A phenylalanine stands out from a helix of the cell division protein DivIVA from Alicyclobacillaceae, amid a stretch of greasy and charged side chains. This protein, or possibly one domain of it, is our target.

Target sequence: MTKRYYSVREANERLPALREQIKELKQAREEITIRRLSIERKKREIKSVTPDQFFLEEAEIEFMLIAARQQIDHLEAQSIFIKDIDAGLIDFLTKIGDREGYLCWRNGEPSVRFWHGIEEGFSGRKPLFDQEI

Starting binder, a 78-residue minibinder: MSQLEELIEFAERFLEKFQKFLERKIRELEEAKEKGDDEEVKEKERRIRRVRRFLRKVRMMKRRFLRQLEEEEEEEEE

Predicted structure:
Amino acid sequence: MTKRYYSVREANERLPALREQIKELKQAREEITIRRLSIERKKREIKSVTPDQFFLEEAEIEFMLIAARQQIDHLEAQSIFIKDIDAGLIDFLTKIGDREGYLCWRNGEPSVRFWHGIEEGFSGRKPLFDQEI
Amino acid sequence: MSQLEELIEFAERFLEKFQKFLERKIRELEEAKEKGDDEEVKEKERRIRRVRRFLRKVRMMKRRFLRQLEEEEEEEEE
Repeated sequence: MTKRYYSVREANERLPALREQIKELKQAREEITIRRLSIERKKREIKSVTPDQFFLEEAEIEFMLIAARQQIDHLEAQSIFIKDIDAGLIDFLTKIGDREGYLCWRNGEPSVRFWHGIEEGFSGRKPLFDQEI
Repeated sequence: MSQLEELIEFAERFLEKFQKFLERKIRELEEAKEKGDDEEVKEKERRIRRVRRFLRKVRMMKRRFLRQLEEEEEEEEE
């Protein structure tokens, strides 16, 4: 896949959709957990489990995992990286001067206002100056 | 190897498998109707509706994968 580099403006334009996508991914993970626990509980309560008894429920979980993976892969193909689903940490590939870096955003922040280098992470992020925006 | 091609093949095999599963459940519903067991009929009808709803979701996702694959191939040809 060809790398895509984001300006601050382009990254900010993506935030409304990203907020919804993060929410959907969090919800899918929670629903998968609930469904797995429900199946496990029912299997313990039933003495004669047939091979087909939970076939649909297990298939639904598998499909939810595949859909979530595809959503993540699609973002990565656009050079958008989810570093932590729970914290909502997002990196956009960018250039700072002639060097590659990441625009760094945490879900809950109103806009993209930080960056860090390739080898740095969220803890090493620095504020953007207006000229860099 | 294209991950989208693998996902499309997975969806196709999944649809074939669950179409056979659905056909089996429809036969079980017909047997329950012949017995006159109203509670069993209601349960099996509910399960069949859930299977059909799930299959629609899989078909929709397969169409999305196909569109994305076509978009990627068009970008590579330019």

The phenylalanine is target F63, and the binder lays two helices along the site around it. Nothing here has been tested at the bench: structures and effects on binding all come from a model. Each mutant is built on, and compared with, the best design so far, called the parent sequence.

## Mutant 1: M61→L

For M61→L, predicted affinity stays about level with the parent sequence. On the binder's second helix, leucine meets target F63 and A67 just as methionine does, so either hydrophobic side chain seems to serve. We keep methionine.

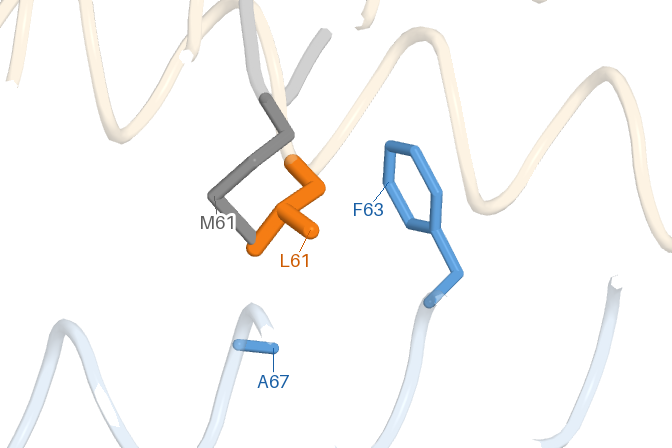
M61→L beside target F63 and A67, with the old side chain gray, the new one orange and target residues blue. Dashes in these pictures mark polar contacts in a single prediction; the description keeps to bonds found in a majority of the models.

## Mutant 2: F18→V

For F18→V, we'd expect stronger binding than the parent's. On the first helix, phenylalanine touches target F55, L56 and A59, whereas valine reaches only F55. However, binder F21 gains contact with target D52, and binder K57 with target F63. Perhaps less bulk lets the helices settle better. This becomes the parent sequence.

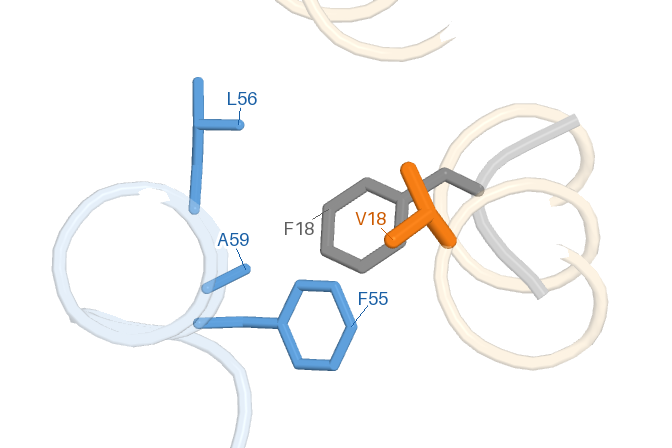
F18→V with target F55, L56 and A59.

## Mutant 3: F54→V/K57→Y

F54→V/K57→Y brings a steep decline in predicted affinity. In the parent's second helix, F54 lies against target L56, A59, E60 and F63, with K57 also against F63. The mutant cannot be placed reliably on the target. Losing the ring is a plausible cause, but the paired mutations cannot be separated.

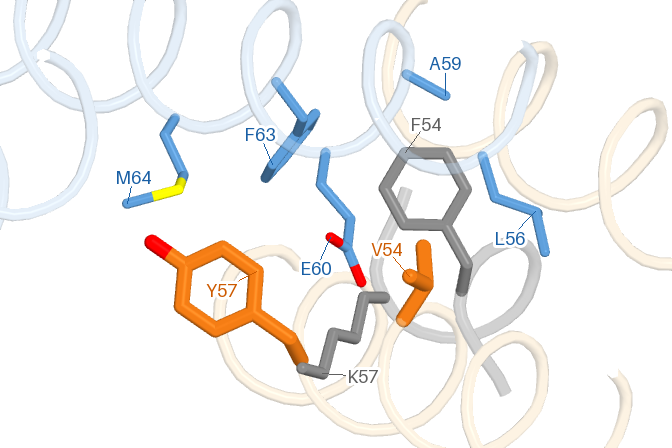
F54→V/K57→Y with target L56, A59, E60, F63 and M64.

## Mutant 4: V58→I/F65→Q

Once V58→I/F65→Q is made, the modelled interaction is strengthened. Both lie on the second helix. Isoleucine keeps valine's contact with target F63, while glutamine gives up phenylalanine's contact with target I66 but stays against Q70, a suitably polar neighbour. Binder K17 also gains a salt bridge to target E62. Neither mutation can take sole credit, and both are carried forward.

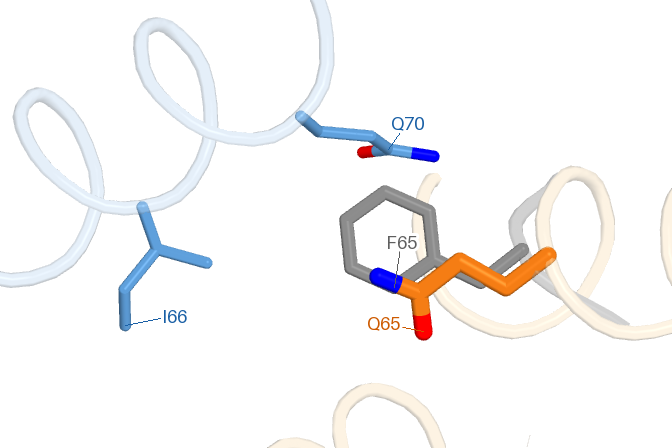
F65→Q with target I66 and Q70.

## Mutant 5: F54→N

For binding, F54→N is predicted to be severely harmful. Small, polar asparagine replaces the ring spanning target L56, A59, E60 and F63, and no dependable binding arrangement emerges. Since this mutation stands alone, we can infer that F54 is a hydrophobic anchor.

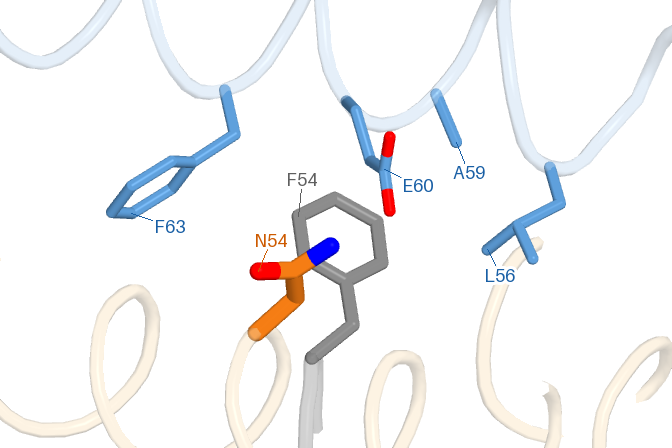
F54→N with target L56, A59, E60 and F63.

## Mutant 6: I58→A

With I58→A, computed affinity falls. Alanine still touches target F63, but binder K57 loses that ring and binder F21 loses target L56. New first-helix contacts with target I66 and R69 do not compensate. A methyl group probably fills the space beside F63 too poorly, so isoleucine stays.

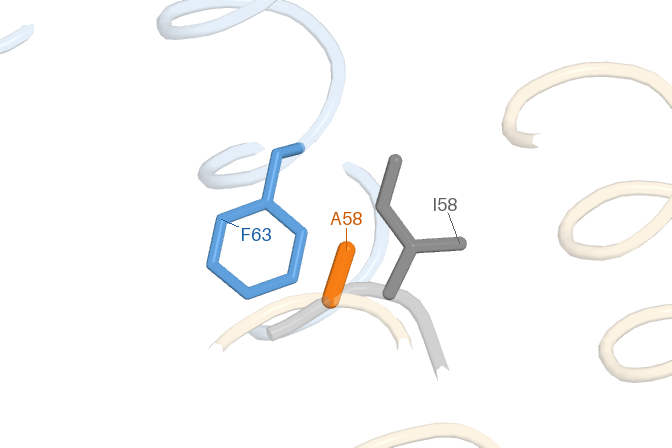
I58→A with target F63.

## Mutant 7: R50→K/F54→K

We'd expect R50→K/F54→K to bind far more weakly than the parent, and its position on the target is unresolved. The parent's R50 rests on target L56 and forms salt bridges with E57 and E60. Lysine keeps that charge, but at position 54 it puts a charge onto a largely greasy patch. Given mutant 5, losing F54 could suffice to explain the result.

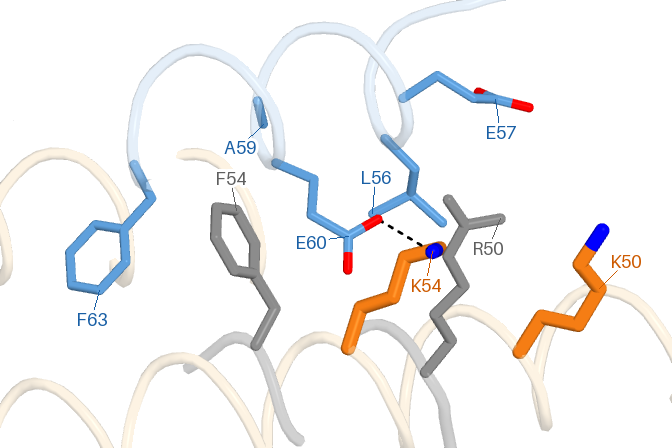
R50→K/F54→K with target L56, E57, A59, E60 and F63.

## Mutant 8: K25→N

K25→N marks a decline in predicted affinity. This first-helix lysine forms a salt bridge with D52, in a target loop. Short, neutral asparagine makes no lasting contact, and binder F21 also leaves D52. The charge pair appears to secure this end of the interface, and we retain it.

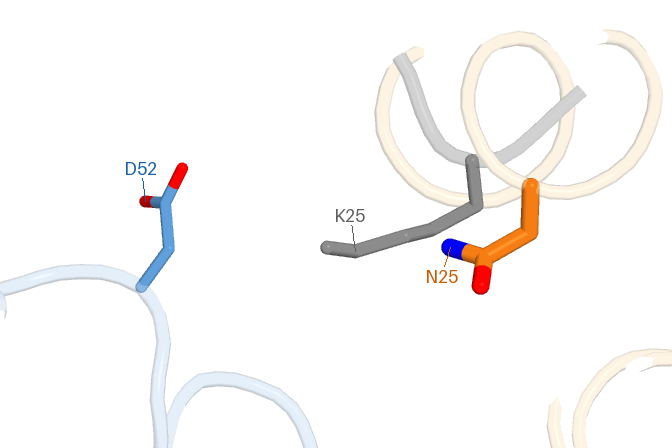
K25→N with target D52.

## Mutant 9: F14→L

Once F14→L is made, the predicted interaction is stronger. Both side chains reach from the first helix to target A59, E62 and F63. Elsewhere, binder L7 gains target R69, binder R47 loses target L56 and E57, and binder R50 moves away from the like-charged target R35. Leucine may simply fit more comfortably, though the contacts do not settle why. This is the new parent sequence.

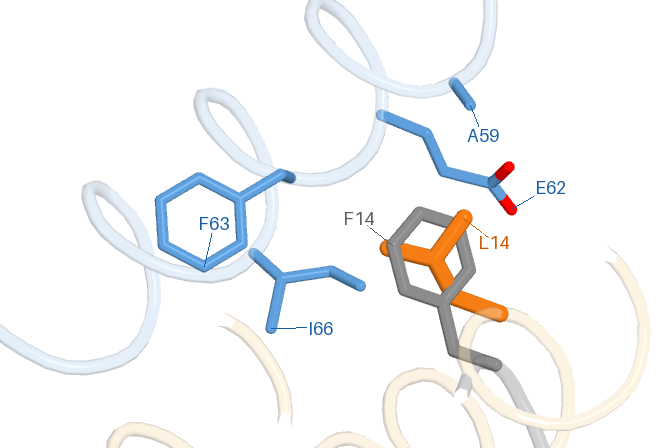
F14→L with target A59, E62, F63 and I66.

## Mutant 10: E43→K

For binding, E43→K is computed to be essentially inconsequential. Neither side chain at this second-helix position holds a contact with the target, which probably explains why reversing the charge matters so little. The parent stands.

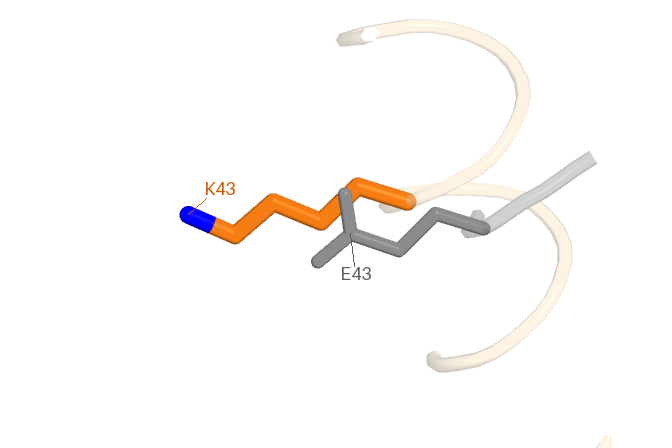
E43→K, with no target residue near enough to draw.

## Mutant 11: Q3→K

For Q3→K, predicted affinity is roughly unchanged. Near the binder's N-terminus, glutamine only grazes target R69, D73 and E76. Lysine leans on D73 and forms a salt bridge with target E76, but an exposed charge pair at the rim may gain little over contact with water. It is not adopted.

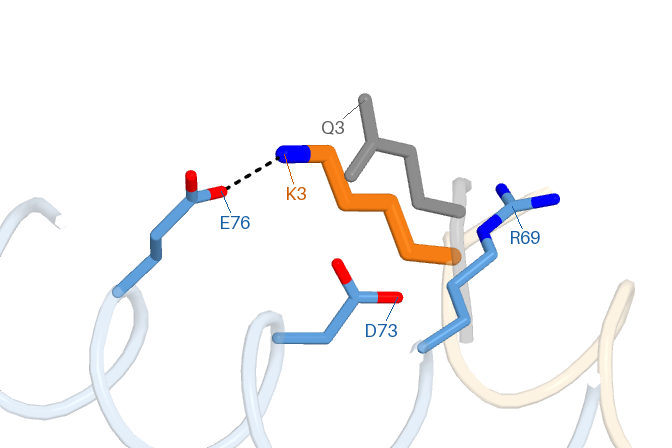
Q3→K with target R69, D73 and E76.

## Mutant 12: R47→L

For R47→L, we'd expect binding on par with the parent's. By now this second-helix arginine has no persistent target partner, and leucine merely brushes target L56. Little is lost or gained, and the parent is unchanged.

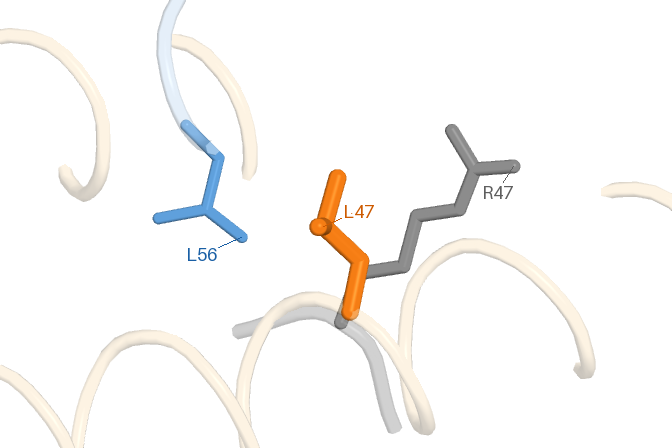
R47→L with target L56.

## Mutant 13: F10→E/R47→L

F10→E/R47→L gives an improvement in predicted affinity. On the first helix, glutamate preserves phenylalanine's contact with target I66 and adds a salt bridge to target R69. L47 again only skims target L56. Because R47→L alone makes little difference, F10→E is the likely source of the gain. Both enter the parent sequence.

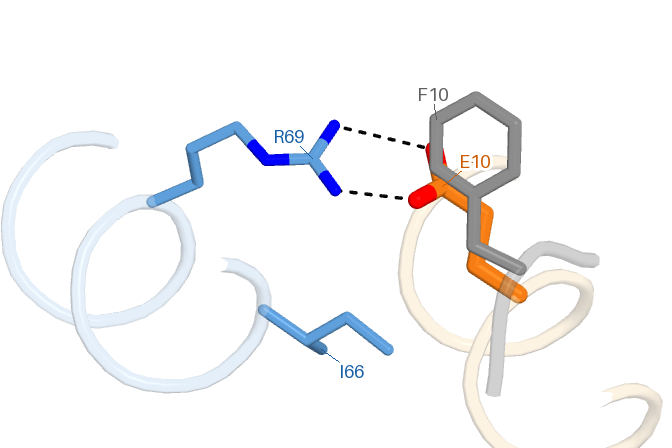
F10→E with target I66 and R69.

## Mutant 14: R24→K/E71→A

Once R24→K/E71→A is made, the modelled interaction is much as in the parent. Lysine on the first helix maintains arginine's salt bridge with target D52, and alanine on the second gives up only a glancing contact with target H74. Either basic residue seems able to serve D52. Neither mutation is kept.

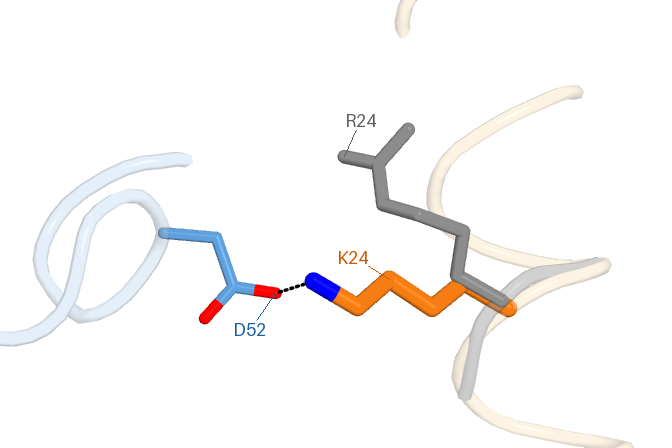
R24→K with target D52.

## Mutant 15: L47→R/K57→L

L47→R/K57→L is predicted to matter little for binding. The restored arginine lightly touches target Q53, L56 and E57, where leucine grazed L56. At position 57, leucine lies against target F63 as lysine does, suggesting that lysine contributes through its hydrocarbon stem. The parent stands.

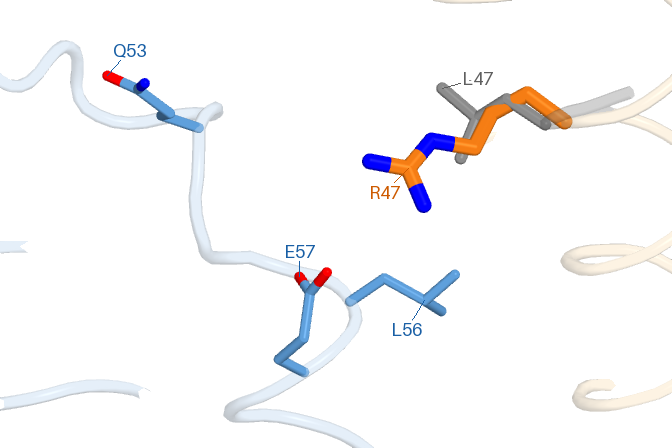
L47→R with target Q53, L56 and E57.

## Mutant 16: L4→N/K25→Y

For L4→N/K25→Y, computed affinity drops. Position 4, early in the first helix, makes only faint contact with target D73 before and after. Tyrosine forfeits the salt bridge to target D52, and binder Q65 loses its hydrogen bond to target Q70. The missing charge echoes mutant 8, although L4→N may contribute. Both are discarded.

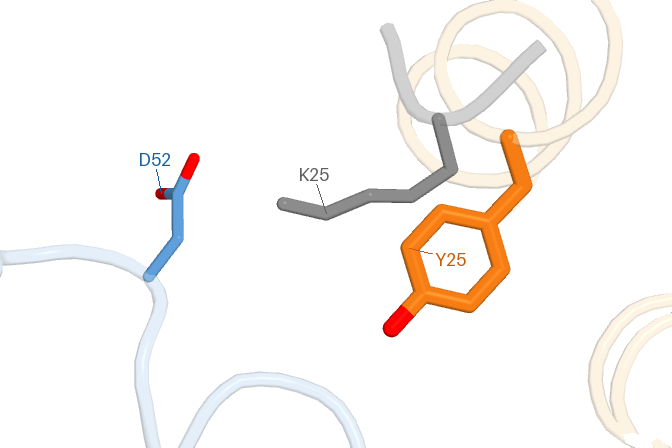
K25→Y with target D52.

## Mutant 17: L7→F

For L7→F, we'd expect weaker binding than the parent's. This first-helix leucine sits against target R69 and Q70. Phenylalanine trades R69 for I66, and binder Q68 loses contact with target H74. The ring may be too bulky here, so leucine stays.

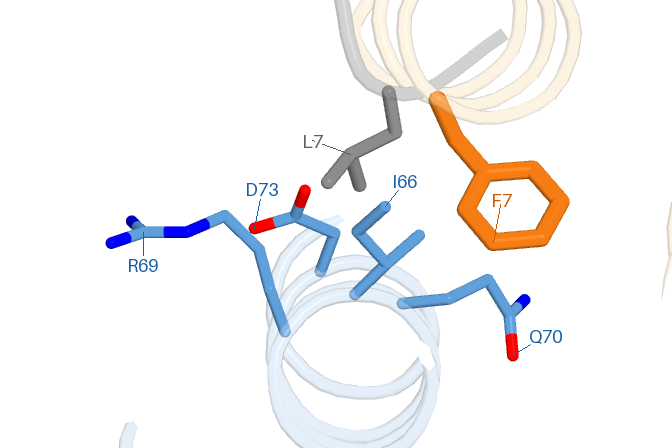
L7→F with target I66, R69, Q70 and D73.

## What this target asks of a binder

The best design is mutant 13, which carries F10→E/F14→L/F18→V/R47→L/V58→I/F65→Q relative to the start. It is predicted to bind far better than the starting binder, with a confidently modelled interface.

Final sequence: MSQLEELIEEAERLLEKVQKFLERKIRELEEAKEKGDDEEVKEKERLIRRVRRFLRKIRMMKRRQLRQLEEEEEEEEE

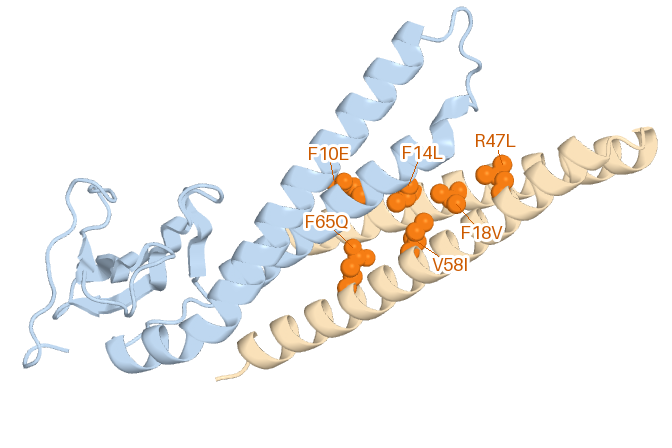
The final complex, with the target pale blue, the binder pale orange and side chains that differ from the start as orange spheres.

The predictions favor a hydrophobic centre around target F55, L56, A59 and F63. Binder F54 anchors it, and every mutant lacking that ring fares far worse. Around it, binder position 58 prefers isoleucine to alanine, and position 61 accepts methionine or leucine. On the first helix, moderate size does better than aromatic bulk: leucine at 7 and 14, valine at 18.

Around this centre, the predictions favor complementary charges and polar groups. Binder K25 and a basic residue at 24 face target D52, and binder E10 faces target R69. The final model also pairs binder K17 with target E62, binder R50 with target E60, and binder Q65 with target Q70, though no mutant isolates these contributions. Binder positions 3, 43 and 47 tolerate the substitutions tried. The changes to avoid are replacing F54 with a small or polar residue, shrinking 58 to alanine, removing the charge at 25, and putting phenylalanine at 7, 14 or 18.